# Reading a minibinder's interface with a SiaC family protein

The surface this binder covers is mostly helical, with a loop along one edge and hydrophobic side chains lying among charged ones. It belongs to a SiaC family regulatory phosphoprotein domain-containing protein from Crocinitomicaceae, and the sequence shown may be just one domain.

Target: MNEFKTDGTPKTPSISGEVENGQISIKGICIPEDARNFFLPFRDWLLEFTEYTSNKINVEVDLEYFNTSTSNILLDVFKHLHRTAQSKEVSITWVYEEDDVDMKEVGEDYQIMVGDIIELKSKSILN

Starting binder: MNEEKIAFVIEKLLPLLERFKDSDPEIVEEIREAIRRLEESGNEEDIDSAFALYLRLRREARR

Computed backbone of the complex, before any changes:
């Protein structure tokens, strides 16, 4: 199956999915006007990939900001990954800037809603 | 399971109810309706909707 890639914009994240190594990444700012339509190609790709692959699946979510409609999409994605984790090795890394208390707390809230397959990771804001 | 998630979401929504009670009656009504659905049915859709509401309102409360 093909790799997945979409380039980021000021309002939408970059998304990549590498089939050979099972590395999936969502990075940037995510405030699309139609979150469902924006994520549909990625959701369809992810459903196929999680069925196809025999590798570990590692998903990194590194969002500086996202709107409410994105929050629902993320919950659905995380629930799918949690179900996949019953038969495959899956991890989700929630990345937050070290001084972003709000984004850290949101990651912790998703951990409660979904499960411990979500692990939090701070990143430095120095640069 | 669902009961733990229901308890979690209600625990997060209740302080927001207090926060908005004098300023935003429409927000208060949204919170009360979400809690009512959780108490009456508490199915997965009600839980997810209440969680999304909580995430939106926690940001609005910081204004």
């Amino acid at each position: 199956m093909n790799e997945f890639k979409t380039d980021g914009t000021p309002k939408t994240p970059s998304i990549s999915g590498e089939v050979e190594n099972g590395q999936i990444s969502i990075k940037g700012i995510c405030i699309p006007e139609d979150a469902r339509n924006f994520f549909l190609p990625f959701r369809d790709w992810l459903l196929e990939f999680t069925e196809y692959t025999s590798n570990k699946i590692n998903v990194e979510v590194d969002l500086e900001y996202f709107n409410t409609s994105t929050s629902n999409i993320l919950l659905d994605v995380f629930k799918h990954l949690h179900r996949t984790a019953q038969s495959k090795e899956v991890s989700i890394t929630w990345v937050y800037e070290e001084d972003d208390v709000d984004m850290k707390e949101v990651g912790e809230d998703y951990q409660i809603m979904v499960g411990d397959i979500i692990e939090l990771k701070s990143k430095s804001i120095l640069n | 399971m669902n009961e733990e998630k229901i308890a979690f979401v209600i625990e997060k929504l209740l302080p927001l109810l207090e926060r908005f009670k004098d300023s935003d009656p429409e927000i208060v009504e949204e919170i009360r309706e979400a809690i009512r659905r959780l108490e009456e049915s508490g199915n997965e859709e009600d839980i997810d909707s209440a969680f999304a509401l909580y995430l939106r309102l926690r940001r609005e409360a910081r204004r």

The 63-residue binder meets the target through its first and third helices. Every target residue discussed is numbered 65 or higher, so lower numbers belong to the binder. All structures and binding outcomes here are computed predictions, not measurements. Each variant is made from the current lead, the best design so far, and compared with it.

## 1. F8N

F8, in the binder's first helix, rests against the target's D109, I112 and M113. Set against the current lead, F8N is at a large predicted disadvantage. Asparagine keeps only I112, and new contacts from binder K12 to D109 and I47 to M113 do not compensate. A small polar amide probably covers this largely hydrophobic patch poorly.

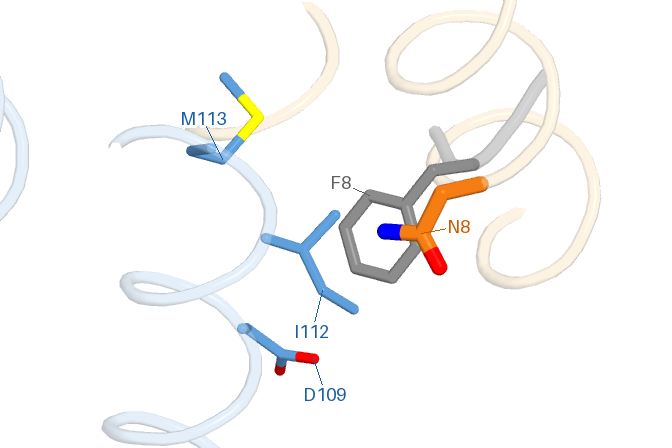
F8N near target D109, I112 and M113, with the old side chain gray, the new one orange and target residues blue. Throughout, dashed lines are the polar contacts of just the one model drawn; the text follows the consensus of the predictions, so the two can differ.

## 2. F8L

The same ring, lying across D109, I112 and M113, now becomes leucine. When F8L is introduced, predicted binding is weakened. Leucine holds I112 and M113 but misses D109. The loss is milder than with asparagine, suggesting that hydrophobicity helps while the ring's breadth also matters.

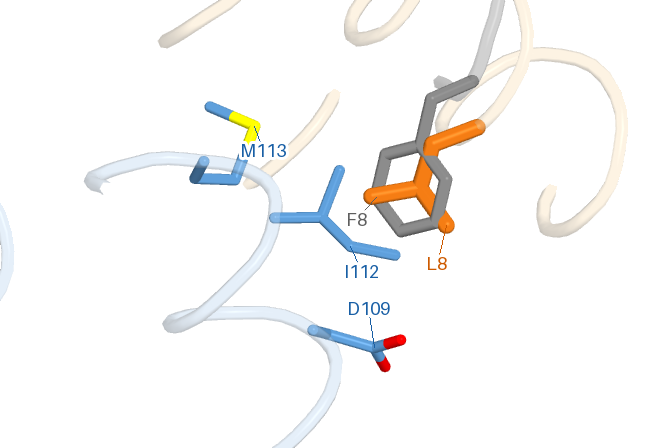
F8L with target D109, I112 and M113.

## 3. F8W and F51Y

F8 and the third helix's F51 both touch target D109 and M113, with F8 also reaching I112 and F51 reaching Y110. Together, F8W and F51Y hurt predicted binding badly. The model finds no reliable placement for the binder. Enlarging both rings may crowd their shared patch, but neither substitution can be singled out.

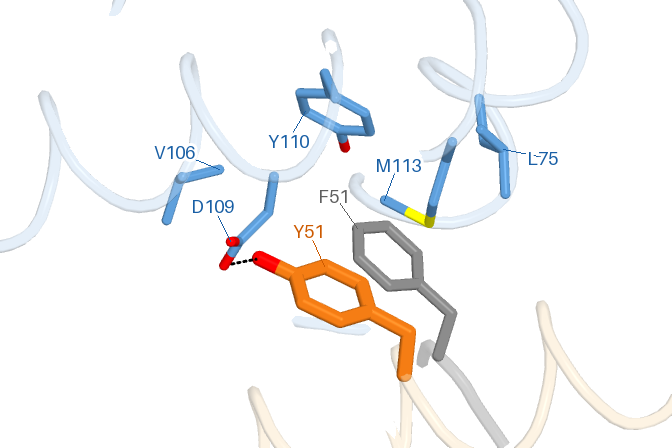
F51Y with target L75, V106, D109, Y110 and M113.

## 4. E44L

E44, in the third helix, forms a salt bridge with target K79. Given E44L, predicted binding drops. Leucine only grazes K79 and cannot pair with its charge, so the lost bridge is the likely cost.

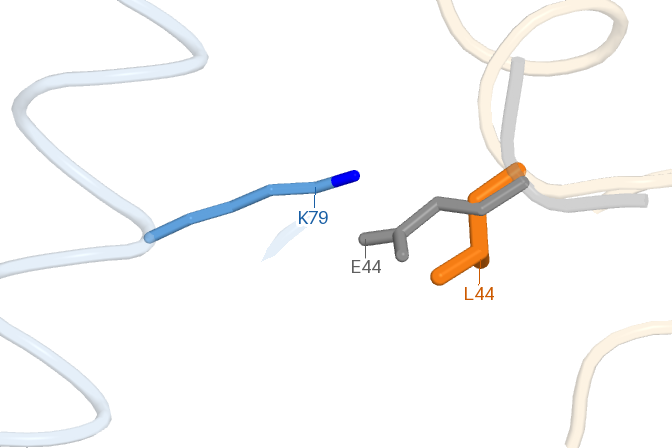
E44L beside target K79.

## 5. F8H and R62E

F8 covers D109, I112 and M113, while R62, near the binder's C-terminus, lies against target D102 and forms salt bridges with it and E105. With F8H and R62E, the computed change is a decrease in binding. Histidine hydrogen-bonds to D109 and touches I112 but loses M113, and glutamate brings a negative charge close to D102. Lost packing, repulsion or both could be responsible.

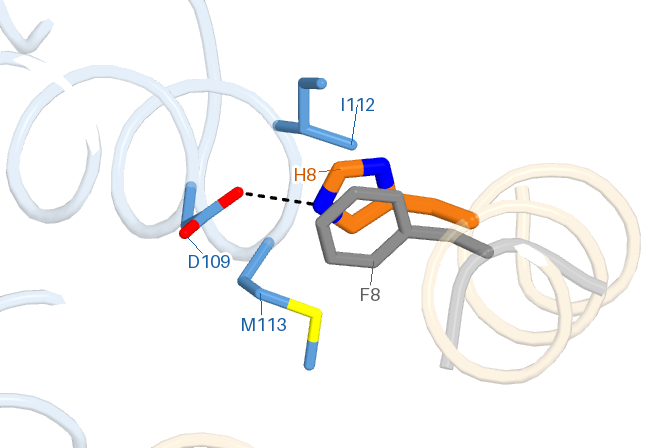
F8H with target D109, I112 and M113.

## 6. F51Y and R62L

F51 sits against D109, Y110 and M113, and R62 pairs with D102 and E105. The model predicts that F51Y with R62L weakens the interface. Tyrosine keeps the old packing and adds a hydrogen bond to D109, while L62 hardly reaches D102. Binder Y54 loses its own hold on D109, and L55 trades V106 for F66. The new hydroxyl may displace a useful neighbour, though this pair alone cannot establish that.

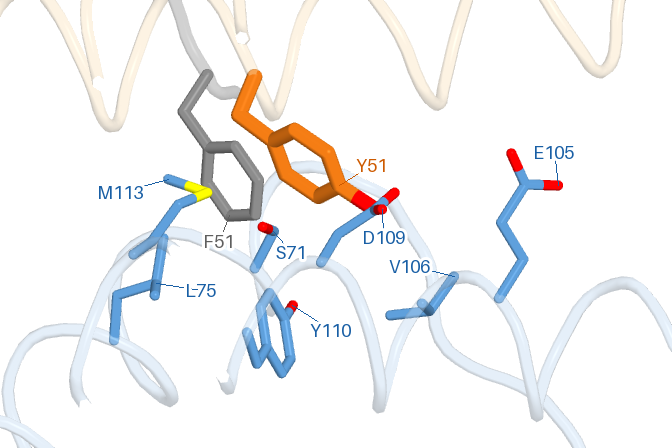
F51Y with target S71, L75, E105, V106, D109, Y110 and M113.

## 7. R62L

Here only R62, the partner of target D102 and E105, changes. R62L against the current lead is roughly a predicted tie, and the starting design stays in place. Leucine rests on D102 without any salt bridge, so those bridges appear dispensable. This points to F51Y, alone or in combination, as the source of the previous loss.

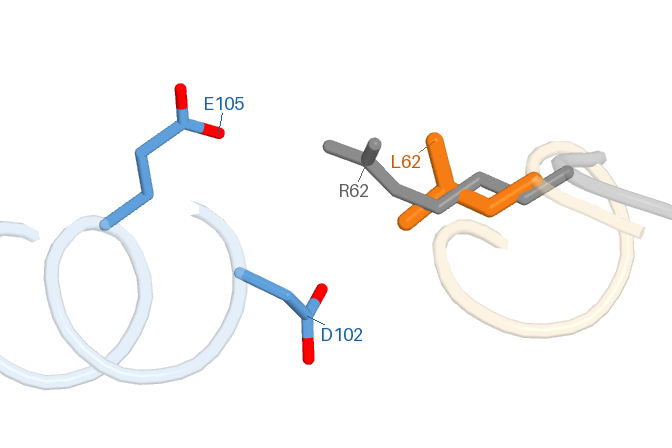
R62L with target D102 and E105.

## 8. R59Q

R59, in the third helix, meets the target's loop, lying on Y65 and hydrogen-bonding to the backbone of F66. Introducing R59Q leaves predicted binding essentially unchanged, and it is not kept. Glutamine preserves both interactions and adds a hydrogen bond to Y65. A long hydrogen-bond donor seems sufficient here, with or without a charge.

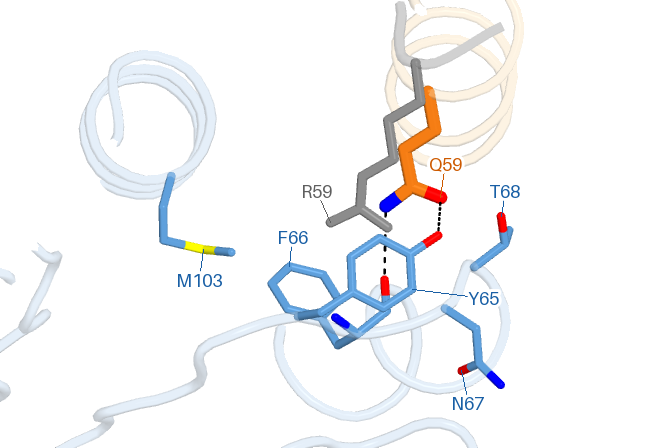
R59Q with target Y65, F66, N67, T68 and M103.

## 9. F8M and R56L

F8 spans D109, I112 and M113, whereas R56, in the third helix, only brushes target T68. The combination of F8M and R56L hurts predicted binding. L56 settles against T68, and methionine retains I112 and M113 but misses D109. The resemblance to F8L makes the missing ring a plausible cause, although R56L is not tested alone.

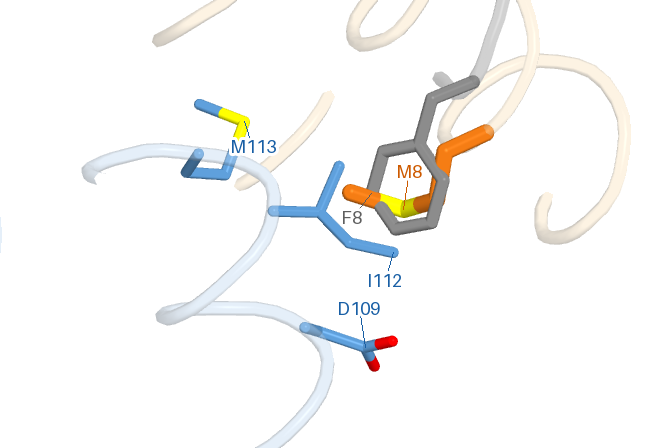
F8M with target D109, I112 and M113.

## 10. R59P

R59 again changes, at its contact with Y65 and the F66 backbone. Given R59P, expected binding falls. Proline makes no lasting target contact, binder L55 loses V106, and R62 loses its bridge to D102. Unlike glutamine, proline cannot donate a hydrogen bond, and it probably distorts the end of the helix too.

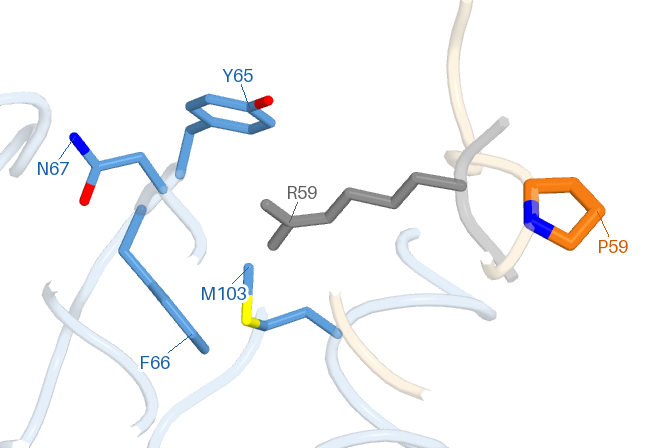
R59P with target Y65, F66, N67 and M103.

## 11. E44S and Y54L

E44 pairs with target K79, and Y54, also in the third helix, both leans on D109 and hydrogen-bonds to it. For E44S with Y54L, the computed change is a large decrease in binding. Serine scarcely reaches K79 and leucine has no stable target contact. Binder R58 picks up a salt bridge to D109 without rescuing the variant. Both lost interactions may contribute, in unknown shares.

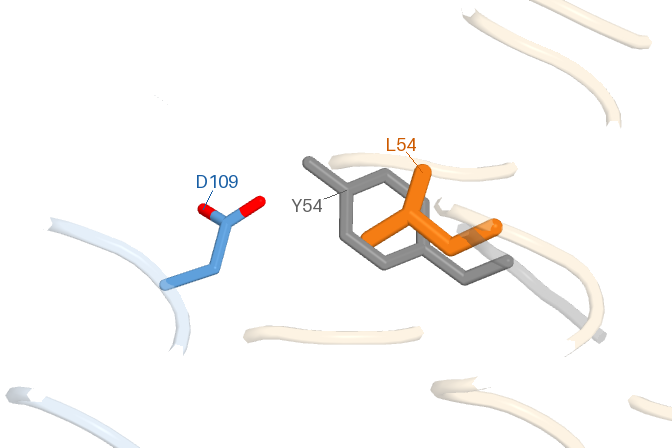
Y54L beside target D109.

## 12. F51M

F51, nestled against D109, Y110 and M113, becomes methionine. The model predicts that F51M greatly weakens the interface. It yields no dependable bound structure, so there are no new contacts to read. Methionine is hydrophobic but flexible, which suggests that the ring's flat, rigid shape helps seat the binder.

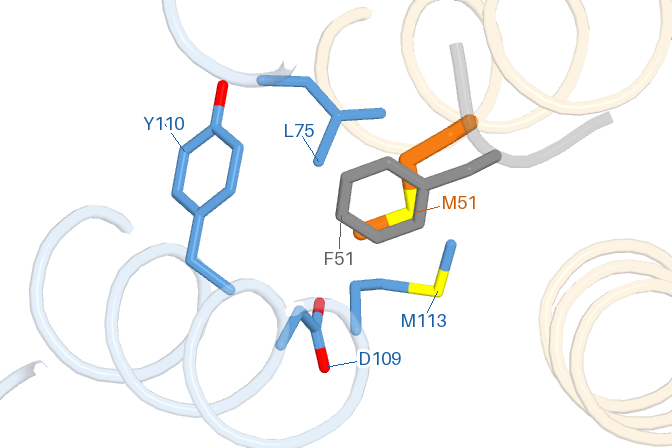
F51M with target L75, D109, Y110 and M113.

## 13. F51L and R59F

F51 contacts D109, Y110 and M113, while R59 holds the loop at Y65 and F66. Comparing F51L plus R59F with the current lead, the predicted advantage lies heavily with the lead. The binder's position is again uncertain. One substitution removes a ring and the other a hydrogen-bond donor, and this variant cannot separate their effects.

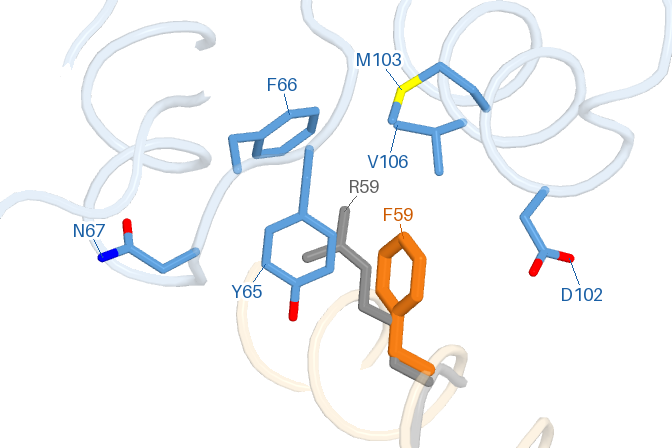
R59F, laid onto the earlier design's pose, with target Y65, F66, N67, D102, M103 and V106.

## 14. F8L and D48S

F8 covers D109, I112 and M113. D48, in the third helix, touches target L75 and forms a salt bridge with K79, despite lying near the like-charged D76. When F8L and D48S are introduced, predicted binding is sharply weakened. L8 keeps only I112, and serine hydrogen-bonds to K79 but leaves L75. Since F8L alone costs less, D48S appears to add damage, plausibly by giving up both charge pairing and packing.

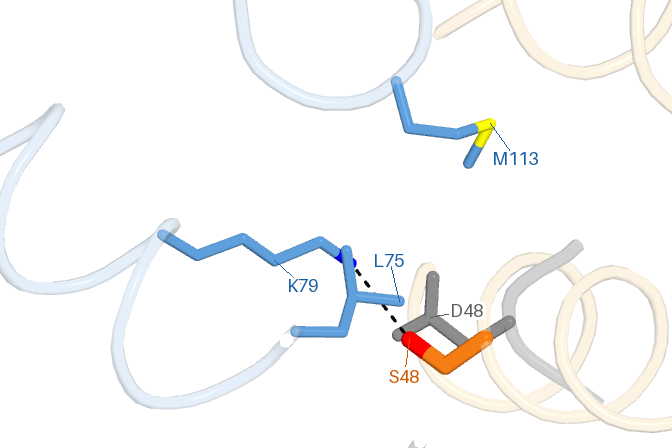
D48S with target L75, K79 and M113.

## 15. K5L and S41R

K5, in the first helix, lies on target M113 and hydrogen-bonds to its backbone. S41, in the second helix, has no regular contact with the target. Together, K5L and S41R help predicted binding, and this variant becomes the current lead.

Leucine gives up the hydrogen bond but packs against both I112 and M113, while R41 still makes no lasting contact. Better hydrophobic coverage is a reasonable explanation, but an indirect effect of S41R cannot be excluded. Binder K12 also pairs with D109 and I47 touches M113, although both contacts occur in weaker variants too.

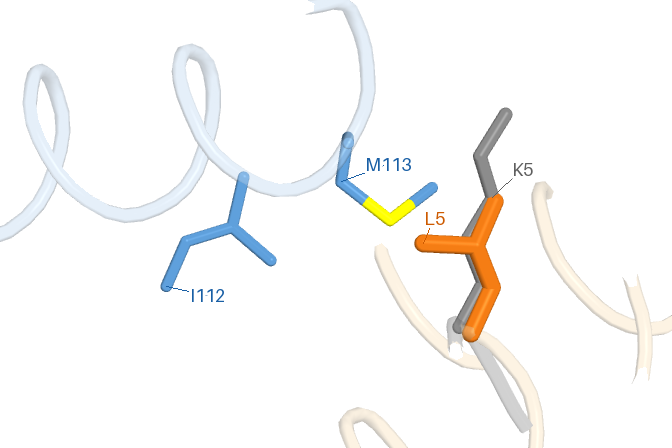
K5L with target I112 and M113.

## 16. F51L

In the lead carrying K5L and S41R, the ring that meets D109, Y110 and M113 is replaced on its own. Given F51L, predicted binding drops steeply. No trustworthy complex emerges, so this substitution can unseat the modelled binder without R59F. As with methionine, hydrophobicity alone seems a poor replacement for phenylalanine's shape.

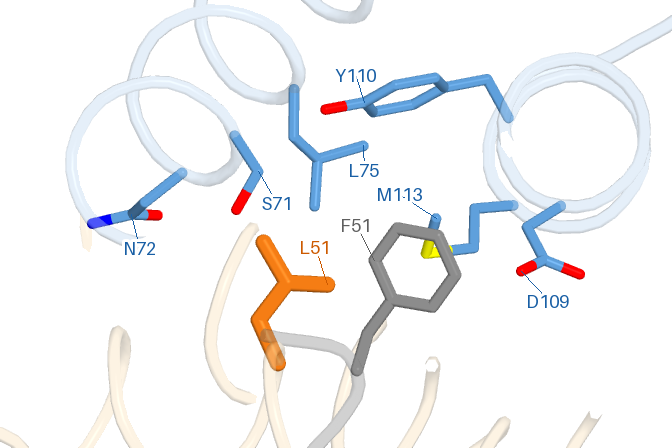
F51L with target S71, N72, L75, D109, Y110 and M113.

## 17. A52L

A52, in the third helix, sits just at the edge of contact with target T68, S71 and N72. For A52L, the computed change is an increase in binding, and the substitution is kept. Leucine packs against S71, N72 and L75, and neighbouring F51 now reaches L75 as well. The larger side chain probably fills space that alanine leaves open.

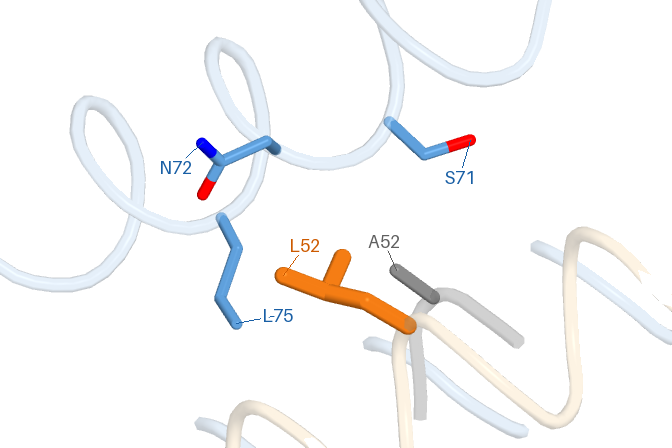
A52L with target S71, N72 and L75.

## What the target wants from a binder

The best design carries K5L, S41R and A52L. Its predicted binding is far better than the starting design's, and its interface is modelled with confidence.

Final binder: MNEELIAFVIEKLLPLLERFKDSDPEIVEEIREAIRRLEERGNEEDIDSAFLLYLRLRREARR

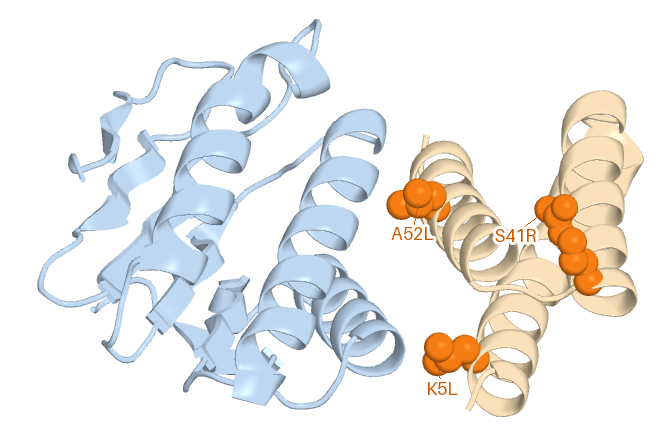
The final complex, with the target pale blue, the binder pale orange and side chains that differ from the start as orange spheres.

The predictions favor phenylalanine at binder positions 8 and 51, covering the target surface around D109, Y110, I112 and M113. Every variant that replaces either ring fares worse. They also favor leucine at 52, against S71, N72 and L75. Leucine at 5, which rests on I112 in the final complex, is supported only together with S41R.

Around this core, the predictions favor acidic residues at 44 and 48 facing target K79, and tyrosine at 54 against D109, though the evidence for 48 and 54 comes from paired substitutions. Position 59 accepts arginine or glutamine as a donor to the F66 backbone, and position 62 tolerates losing its charge.

The changes to avoid are smaller or more polar replacements for either phenylalanine, loss of the acids facing K79, and proline at 59. A negative charge beside target D102 is also suspect, although it is never tested alone.